Editing an antibody Fv against Drosophila krasavietz

The target is the protein krasavietz (kra) from Drosophila melanogaster.

Target sequence: KLHKAQASQEAKRELQQALIDDINDEKPYNEITSDIKDFSQRTNIPDHEIIVIIWSTIMSLGEWNKKEELVTDQAVRHLKNYCPLLQAFASTDRSELALILKVQEFCYENMNFMKAFQKIILLFYKTEVLSEEIILRWYKEGHSNKGKMHFLEQMRKFVEWLQSAEEESESE

Starting Fv, with its heavy chain (HC) and light chain (LC) each numbered sequentially: VH: EVQLVESGAEVKKPGSSVKVSCKASGGTFSIYAISWVRQAPGQGLEWMGRIIPIWDEAKYAQKFQGRVTITADESTSTAYMELSSLRSEDTAVYYCARDDEFYFDYMDVWGQGTTVTVSS VL: QSALTQPASVSGSLGQSVTISCTGTSSDVGGYNYVSWYQQHPGKAPNLMIYEVSNRPGVSNRFSGSKSGNTASLTISGLQAEDEADYYCSSYTSSNTYVFGGGTKLTVL

Co-folded model of the target and the binder:
């Protein structure tokens, strides 16, 4: 069990490096996606673990501003470029929830990103990386305890907007 | 298909304020940015600021900081731009525009423009 | 508040090509791939022609955009009479604002 967990961690580090190499080589996203899918098949790493590695790798490539008011727009601009890659691996409810939880963790652990969460989630909603259903599930009970009160309050108006669009005929 | 319709022309005295409205129809309002851009007679375009209505989040160009207030009313799908302490140099056509992609870099739907004339 | 520099006017003959330049700094045109071009006919609102340096929002492929360093370019090929208009570049800035160029009047001869 421990050796299997260590071997899985080695494969994940190898995937991260392969992704960095593909991005540095300026490969088109369809080729990067194929490379990752081949790796995933050889190593049996599921999409909900792949998408988290993609997120972490993409964010490691940024040179982030220390000022909170500047980093949010910087992050959205950076992530916009990689949404096609993230979407390719947002294949299940599990993978979408894993992504939003990783974003929550990232923003909690990086103080300059504390106010960026809602804009990142909005970007992922508009680019169809995250579905309405999974955002609502995260809000209701799928979130972690990391900064819970802060991120739930941050998301409140967006979630209310999503809910009114779903309940328009009954909530009037 | 989103459409933006602005309020009618205004004539104002120096030192007063003007509030221009921009009503959106035919699409989603609250989660897109609305920018305000003005154009003085015979001159170029000048970005004034923007709002993201769902969060009531406004950002202003430095030149207008302190004189401009941009707000939104989600219930009516209407954005507002109020410019105070008017001067003759503020005579311009005032456009609202929606940014349909990520709030940053392109304004794809424009209002028809509101002429504001500041004269003594 | 950086101003983007455009030539005041350019001209070209029917069927030919023209290029309009837009020069900024590393804090706007050079630092980001968020450069847009707008066409404005007299008395009308601007119309988006190019976004993200080179992408077309469903407009004619006679319009193309590019960037090198701090200078963006709009090229209009196969000039037609209706291309006669004012053209503005715009860029996102490091201050999270937009700026416009001063505009270029295109005359079709």
């Amino acid at each position: 069990k421990l050796h299997k967990a260590q071997a899985s961690q080695e494969a994940k580090r190898e995937l991260q490096q392969a992704l960095i190499d593909d991005i540095n080589d300026e490969k088109p996203y369809n080729e990067i996606t194929s490379d990752i899918k081949d790796f995933s098949q050889r190593t049996n790493i599921p999409d909900h673990e792949i998408i988290v590695i993609i997120w972490s790798t993409i964010m490691s490539l940024g040179e982030w501003n220390k000022k909170e008011e500047l980093v949010t727009d910087q992050a959205v601009r950076h992530l916009k470029n990689y949404c096609p890659l993230l979407q390719a691996f947002a294949s299940t409810d599990r993978s979408e929830l894993a992504l939003i939880l990783k974003v929550q963790e990232f923003c909690y652990e990086n103080m300059n990103f504390m106010k960026a969460f809602q804009k990142i989630i909005l970007l992922f909603y508009k680019t169809e990386v995250l579905s309405e259903e999974i955002i609502l599930r995260w809000y209701k009970e799928g979130h972690s305890n990391k900064g819970k009160m802060h991120f739930l309050e941050q998301m409140r108006k967006f979630v209310e907007w999503l809910q009114s669009a779903e309940e328009e005929s009954e909530s009037e | 298909e989103v459409q933006l319709v602005e309020s009618g022309a205004e004539v104002k005295k120096p030192g007063s304020s003007v509030k221009v409205s921009c009503k959106a129809s035919g699409g989603t309002f609250s989660i897109y940015a609305i920018s305000w851009v003005r154009q003085a007679p015979g001159q170029g375009l000048e970005w004034m600021g923007r709002i993201i209505p769902i969060w009531d989040e406004a950002k202003y160009a430095q030149k207008f900081q302190g004189r401009v207030t941009i707000t939104a009313d989600e219930s009516t799908s209407t954005a507002y731009m109020e410019l105070s302490s008017l001067r003759s140099e503020d005579t311009a056509v005032y456009y609202c525009a929606r940014d349909d992609e990520f709030y940053f870099d392109y304004m794809d739907v424009w209002g028809q423009g509101t002429t504001v004339t500041v004269s003594s | 508040q950086s101003a983007l520099t455009q030539p005041a006017s350019v001209s070209g003959s029917l069927g030919q090509s023209v290029t309009i330049s837009c020069t900024g700094t590393s804090s706007d045109v050079g630092g980001y791939n968020y450069v847009s071009w707008y066409q404005q006919h007299p008395g009308k609102a601007p119309n988006l022609m190019i976004y993200e340096v080179s992408n077309r929002p469903g407009v004619s492929n006679r319009f193309s955009g590019s960037k090198s360093g701090n200078t963006a370019s709009l090229t209009i090929s196969g000039l037609q009479a209706e291309d006669e208009a004012d053209y503005y570049c715009s860029s996102y800035t490091s201050s999270n604002t937009y700026v416009f160029g001063g505009g270029t009047k295109l005359t079709v001869l």

All structures and changes in binding described here are computed predictions, not measurements.

Round 1. HC S30, in CDR-H1, only grazes target W161. What happens with HC S30V?

Result: Predicted binding is reduced, and the starting design remains the current lead. The variant cannot be placed on the target with confidence, so its contacts offer no explanation.

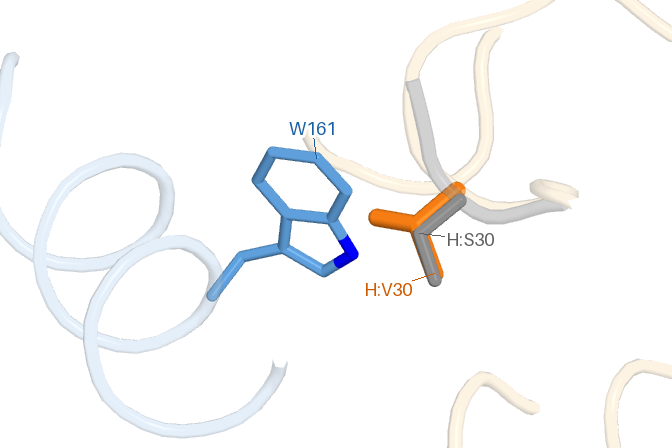
HC S30V beside target W161, with the old side chain in gray, the new one in orange and the target in blue. Only one of the repeated predictions is pictured each time, with dashes for its possible hydrogen bonds; a bond that most other predictions lack is treated as absent in the text.

Round 2. HC F102, in CDR-H3, rests against target L123, K126 and T127, while LC E52, in CDR-L2, forms a salt bridge with target K80. How do HC F102Q and LC E52Y fare together?

Result: The pair scores below the current lead and yields no reliable binding geometry. Glutamine gives up an aromatic packing surface, and tyrosine gives up the charge that complements lysine. Either loss could be responsible.

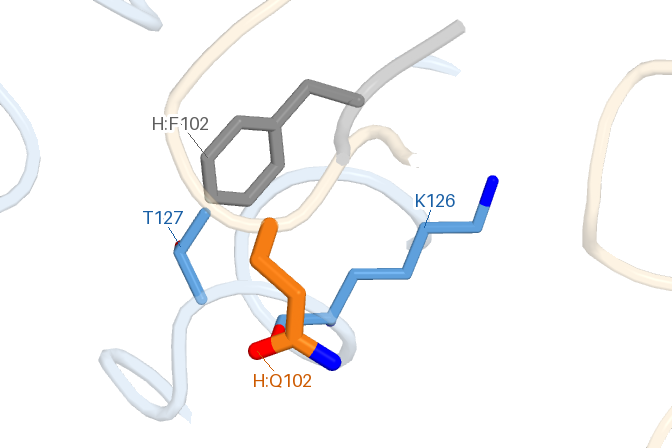
HC F102Q with target K126 and T127, the old binder overlaid on the new pose.

Round 3. HC R50, in CDR-H2, makes marginal contact with target D73, and LC N33, in CDR-L1, has no steady partner on the target. What do HC R50G and LC N33D do?

Result: Predicted affinity is much higher, and both edits enter the current lead. Neither new residue holds a contact with the target. Elsewhere, HC Y103 replaces HC F104 against target V76, HC Y32 leaves target K126, and LC N96 loses its hydrogen bond to target D73. Both edits make the binder more negative, which may suit a site rich in lysine and arginine, and removing a bulky side chain may let the loops settle differently. Neither edit can be credited alone.

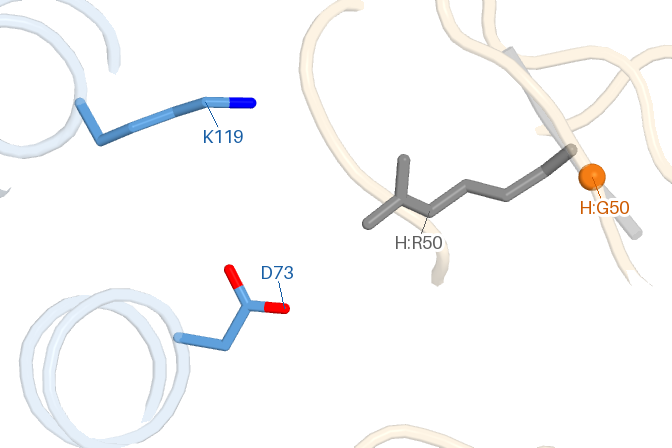
HC R50G with target D73 and K119.

Round 4. HC S35, in CDR-H1, and LC T93 and S94, in CDR-L3, make no lasting target contacts. What follows from HC S35H, LC T93A and LC S94G?

Result: The set is predicted to diminish binding sharply and is dropped. No dependable model of the complex emerges. The edits may disturb how the loops are supported, but their effects cannot be separated.

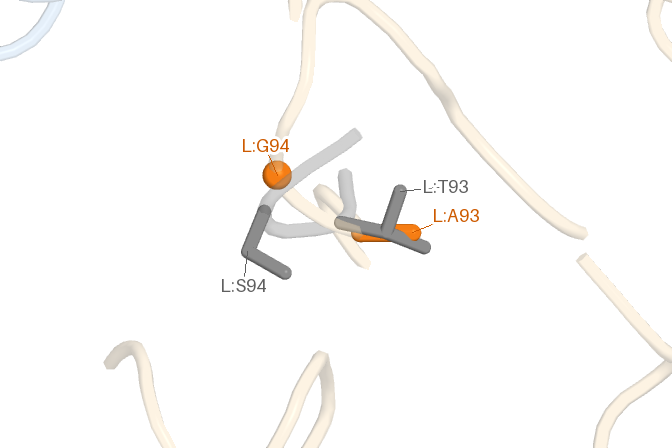
LC S94G and T93A, the old binder overlaid on the new pose, with no target residue near enough to draw.

Round 5. HC E57, in CDR-H2, forms a salt bridge with target K119. What is the effect of shortening it through HC E57D?

Result: Predicted binding is essentially unchanged, and the current lead keeps glutamate. Aspartate preserves the salt bridge, suggesting that either length of acid can serve here. Around target R77, LC Y98 gains a hydrogen bond, LC Y34 loses its packing and HC K59 brings a like charge close, changes that may offset one another.

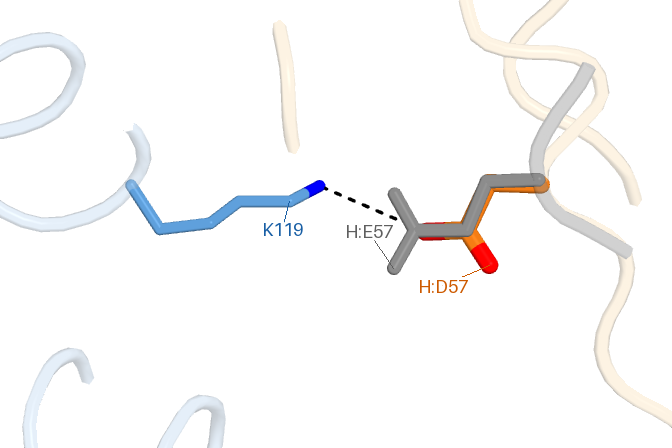
HC E57D with target K119.

Round 6. HC K59, in CDR-H2, has no steady target contact in the current lead. How does HC K59Y compare?

Result: It scores slightly below the current lead and is set aside. The tyrosine hydrogen bonds to target K119. In addition, HC Y32 meets target K126, HC W55 meets target F158, and the HC I54 backbone hydrogen bonds to target K157. These gains do not explain the decline, and they show that added contacts need not improve a prediction.

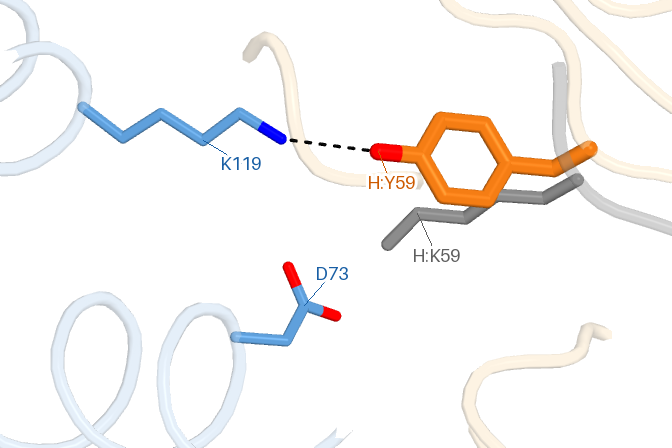
HC K59Y with target D73 and K119.

Round 7. HC Y32 and S35, in CDR-H1, and LC D33, in CDR-L1, all lack stable target contacts. What comes of combining HC Y32F, HC S35H and the reversion LC D33N?

Result: Predicted affinity is far lower, so the current lead stands. The variant's placement is too uncertain to interpret. It shares HC S35H with round 4, but it also removes a hydroxyl and a negative charge, so the cause is unresolved.

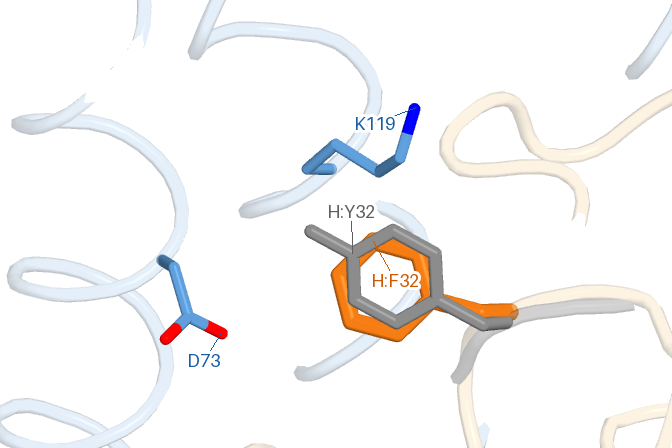
HC Y32F with target D73 and K119, the old binder overlaid on the new pose.

Round 8. HC G27, in CDR-H1, holds no contact with the target. What does adding a large ring through HC G27Y do?

Result: The edit is predicted to boost binding slightly and joins the current lead. The tyrosine finds no steady target partner either, so contacts do not account for the gain. An indirect effect on loop shape is possible.

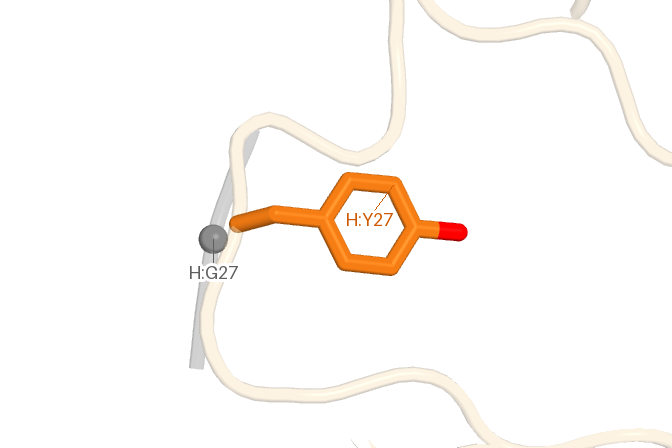
HC G27Y, with no target residue near enough to draw.

Round 9. HC Y27, HC S35 and LC D33 sit in the first CDR of their chains without steadily engaging the target. How does the design respond to HC Y27G, HC S35H and LC D33N?

Result: Predicted binding is greatly reduced, and none of the edits is kept. There is no trustworthy pose to inspect. Undoing the small gain of round 8 seems insufficient to explain the drop, which points toward HC S35H, LC D33N or their combination, also present in round 7.

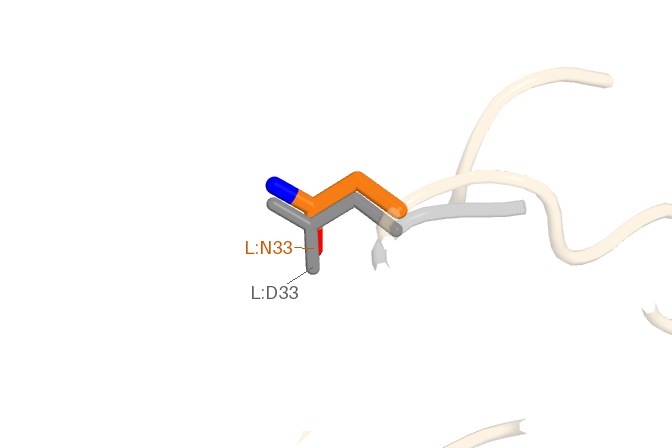
LC D33N, the old binder overlaid on the new pose, with no target residue close enough to show.

Round 10. HC Y103, in CDR-H3, now lies against target V76, K119 and L123 and hydrogen bonds to the backbone of the latter two. LC Y32, in CDR-L1, brushes target R77, and LC E52 pairs with target K80. What happens with HC Y103F, LC Y32W and LC E52D?

Result: The variant scores far below the current lead and is discarded, with no convincing bound arrangement. Each edit looks conservative, yet phenylalanine lacks the hydrogen-bonding hydroxyl, tryptophan needs more room and aspartate has a shorter reach. Any of these might contribute.

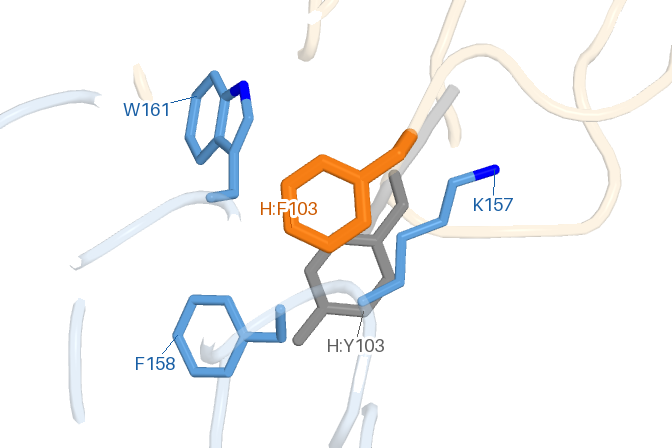
HC Y103F with target K157, F158 and W161, the old binder overlaid on the new pose.

Round 11. HC W55, in CDR-H2, hydrogen bonds to target Q118 and presses against it and target L122. In CDR-L3, LC S95 has no steady contact, while LC N96 touches target D73 and hydrogen bonds to the backbone of target E69. What do HC W55H, LC S95V and LC N96K bring?

Result: Predicted affinity is much lower, and the current lead is retained. The new contacts cannot be modelled reliably. Histidine may cover the target less well than tryptophan, or lysine may fail to replace the asparagine's hydrogen bond, though the valine could also matter.

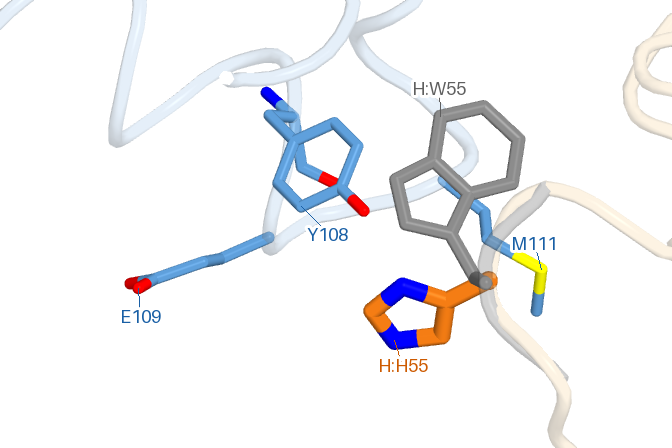
HC W55H with target Y108, E109 and M111, the old binder overlaid on the new pose.

Round 12. HC Y27 and S35 still lack steady target contacts, while HC K59 forms a salt bridge with target D73 in the model of the current lead. What is the outcome of HC Y27G, HC S35H and HC K59Y?

Result: Predicted binding is slightly improved, and all three edits pass into the current lead. HC G27 and H35 make no steady target contact, and HC Y59 just grazes target K119. Elsewhere, HC I31 gains packing against target L122 and K126, and the HC I54 backbone hydrogen bonds to target K157. HC D100 loses a salt bridge and HC E101 a backbone hydrogen bond, both with target K126, and HC Y103 loses its bond to the target K119 backbone.

Context seems to matter: HC K59Y alone scores slightly lower, as does glycine against tyrosine at HC 27, and the earlier sets containing HC S35H score far lower. Perhaps HC H35 and Y59 suit each other, but no round isolates that pairing.

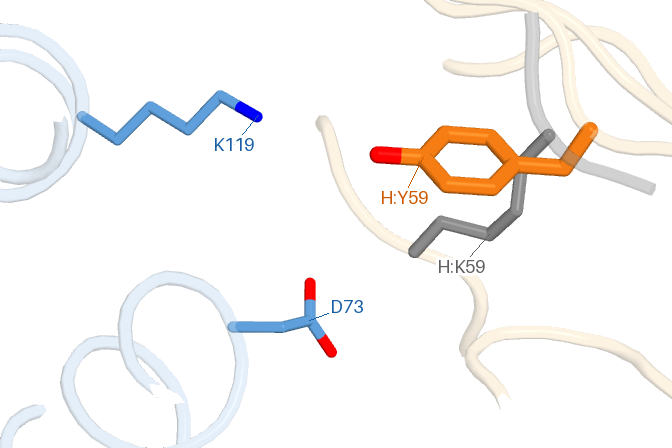
HC K59Y shown with target residues D73 and K119.

Round 13. HC I54, in CDR-H2, nestles against target F158 and W161, and its backbone hydrogen bonds to target K157. How does switching to its isomer, HC I54L, turn out?

Result: The edit is predicted to diminish binding, so isoleucine stays. Leucine keeps the same partners, but HC I31 loses its packing against target L122, and framework residue HC E74 loses its salt bridge with target K157. The different branching probably shifts how the neighboring surface sits.

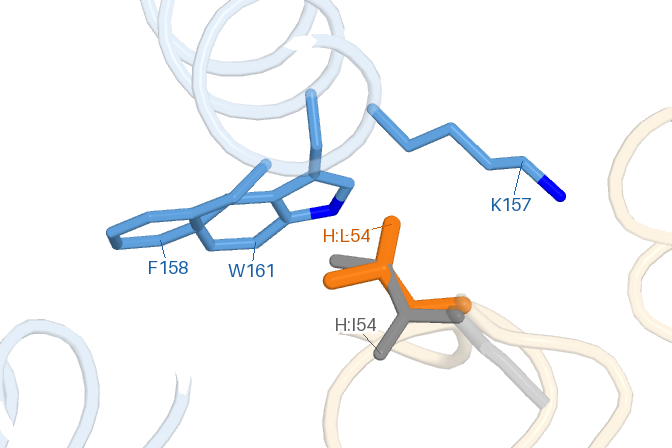
HC I54L with target K157, F158 and W161.

Round 14. HC G27 and LC D33 have no steady target partners, and LC N96 now only skims target E69 and D73. What happens with HC G27Y, LC D33N and LC N96Y?

Result: The combination scores below the current lead and is not adopted. LC Y96 lies against target D73, while the other two new residues form no steady contacts. HC S30 gains a hydrogen bond to target W161, but target K157 loses its bonds to HC I54 and E74, and target K80 loses its hydrogen bond to HC Y103. Those polar losses may outweigh the gains, though no single edit can be blamed.

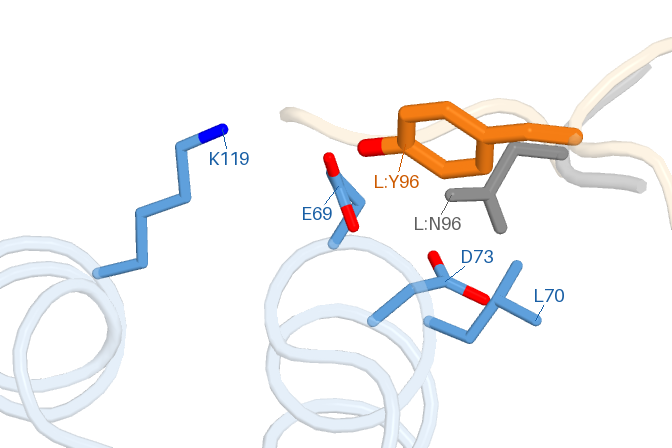
LC N96Y with target E69, L70, D73 and K119.

The best design overall comes from round 12 and differs from the start by HC S35H, HC R50G, HC K59Y and LC N33D. Its predicted binding is far better than that of the start, with the largest step in round 3, and its interface is modelled with moderate confidence.

Final sequence: VH: EVQLVESGAEVKKPGSSVKVSCKASGGTFSIYAIHWVRQAPGQGLEWMGGIIPIWDEAYYAQKFQGRVTITADESTSTAYMELSSLRSEDTAVYYCARDDEFYFDYMDVWGQGTTVTVSS VL: QSALTQPASVSGSLGQSVTISCTGTSSDVGGYDYVSWYQQHPGKAPNLMIYEVSNRPGVSNRFSGSKSGNTASLTISGLQAEDEADYYCSSYTSSNTYVFGGGTKLTVL

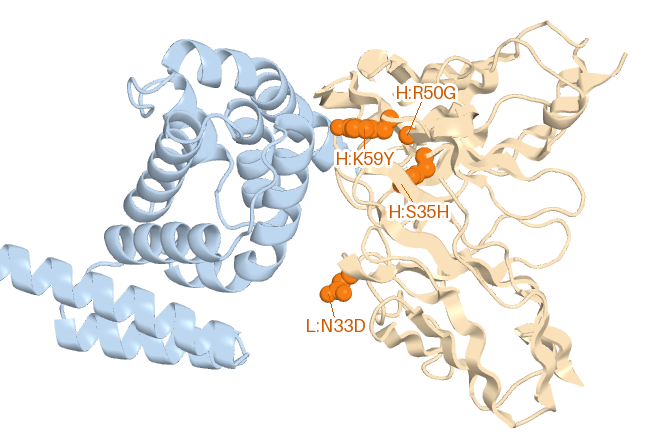
The whole final complex, with the target in pale blue, the binder in pale orange and the side chains that differ from the start as orange spheres.

On this helical surface, the predictions favor nonpolar packing accompanied by acidic side chains. HC I31 and I54 cover target W161 and its neighbors, with isoleucine preferred to leucine at HC 54. The large aromatics HC W55 and F102 cover the patch around target K119 and L122. Tyrosines at HC 103, LC 34 and LC 92 lie against target R77, with HC Y103 also hydrogen bonding to target K80 and LC Y92 to target D73.

Acids answer the target's lysines: HC E57 pairs with target K119, where aspartate serves about equally, and HC E74 pairs with target K157. HC E101, HC D105 and LC E52 meet target K80, and HC E101 also reaches target K126. Away from direct contact, the predictions favor glycine at HC 50 together with aspartate at LC 33.

They disfavor valine at HC 30, and combinations that replace the contacting aromatics, alter LC E52 or N96, or remove the charge at LC 33, although those edits are tested only in groups. Histidine at HC 35 is favored only in the set that includes HC Y59, so even residues that do not touch the target are best judged in combination.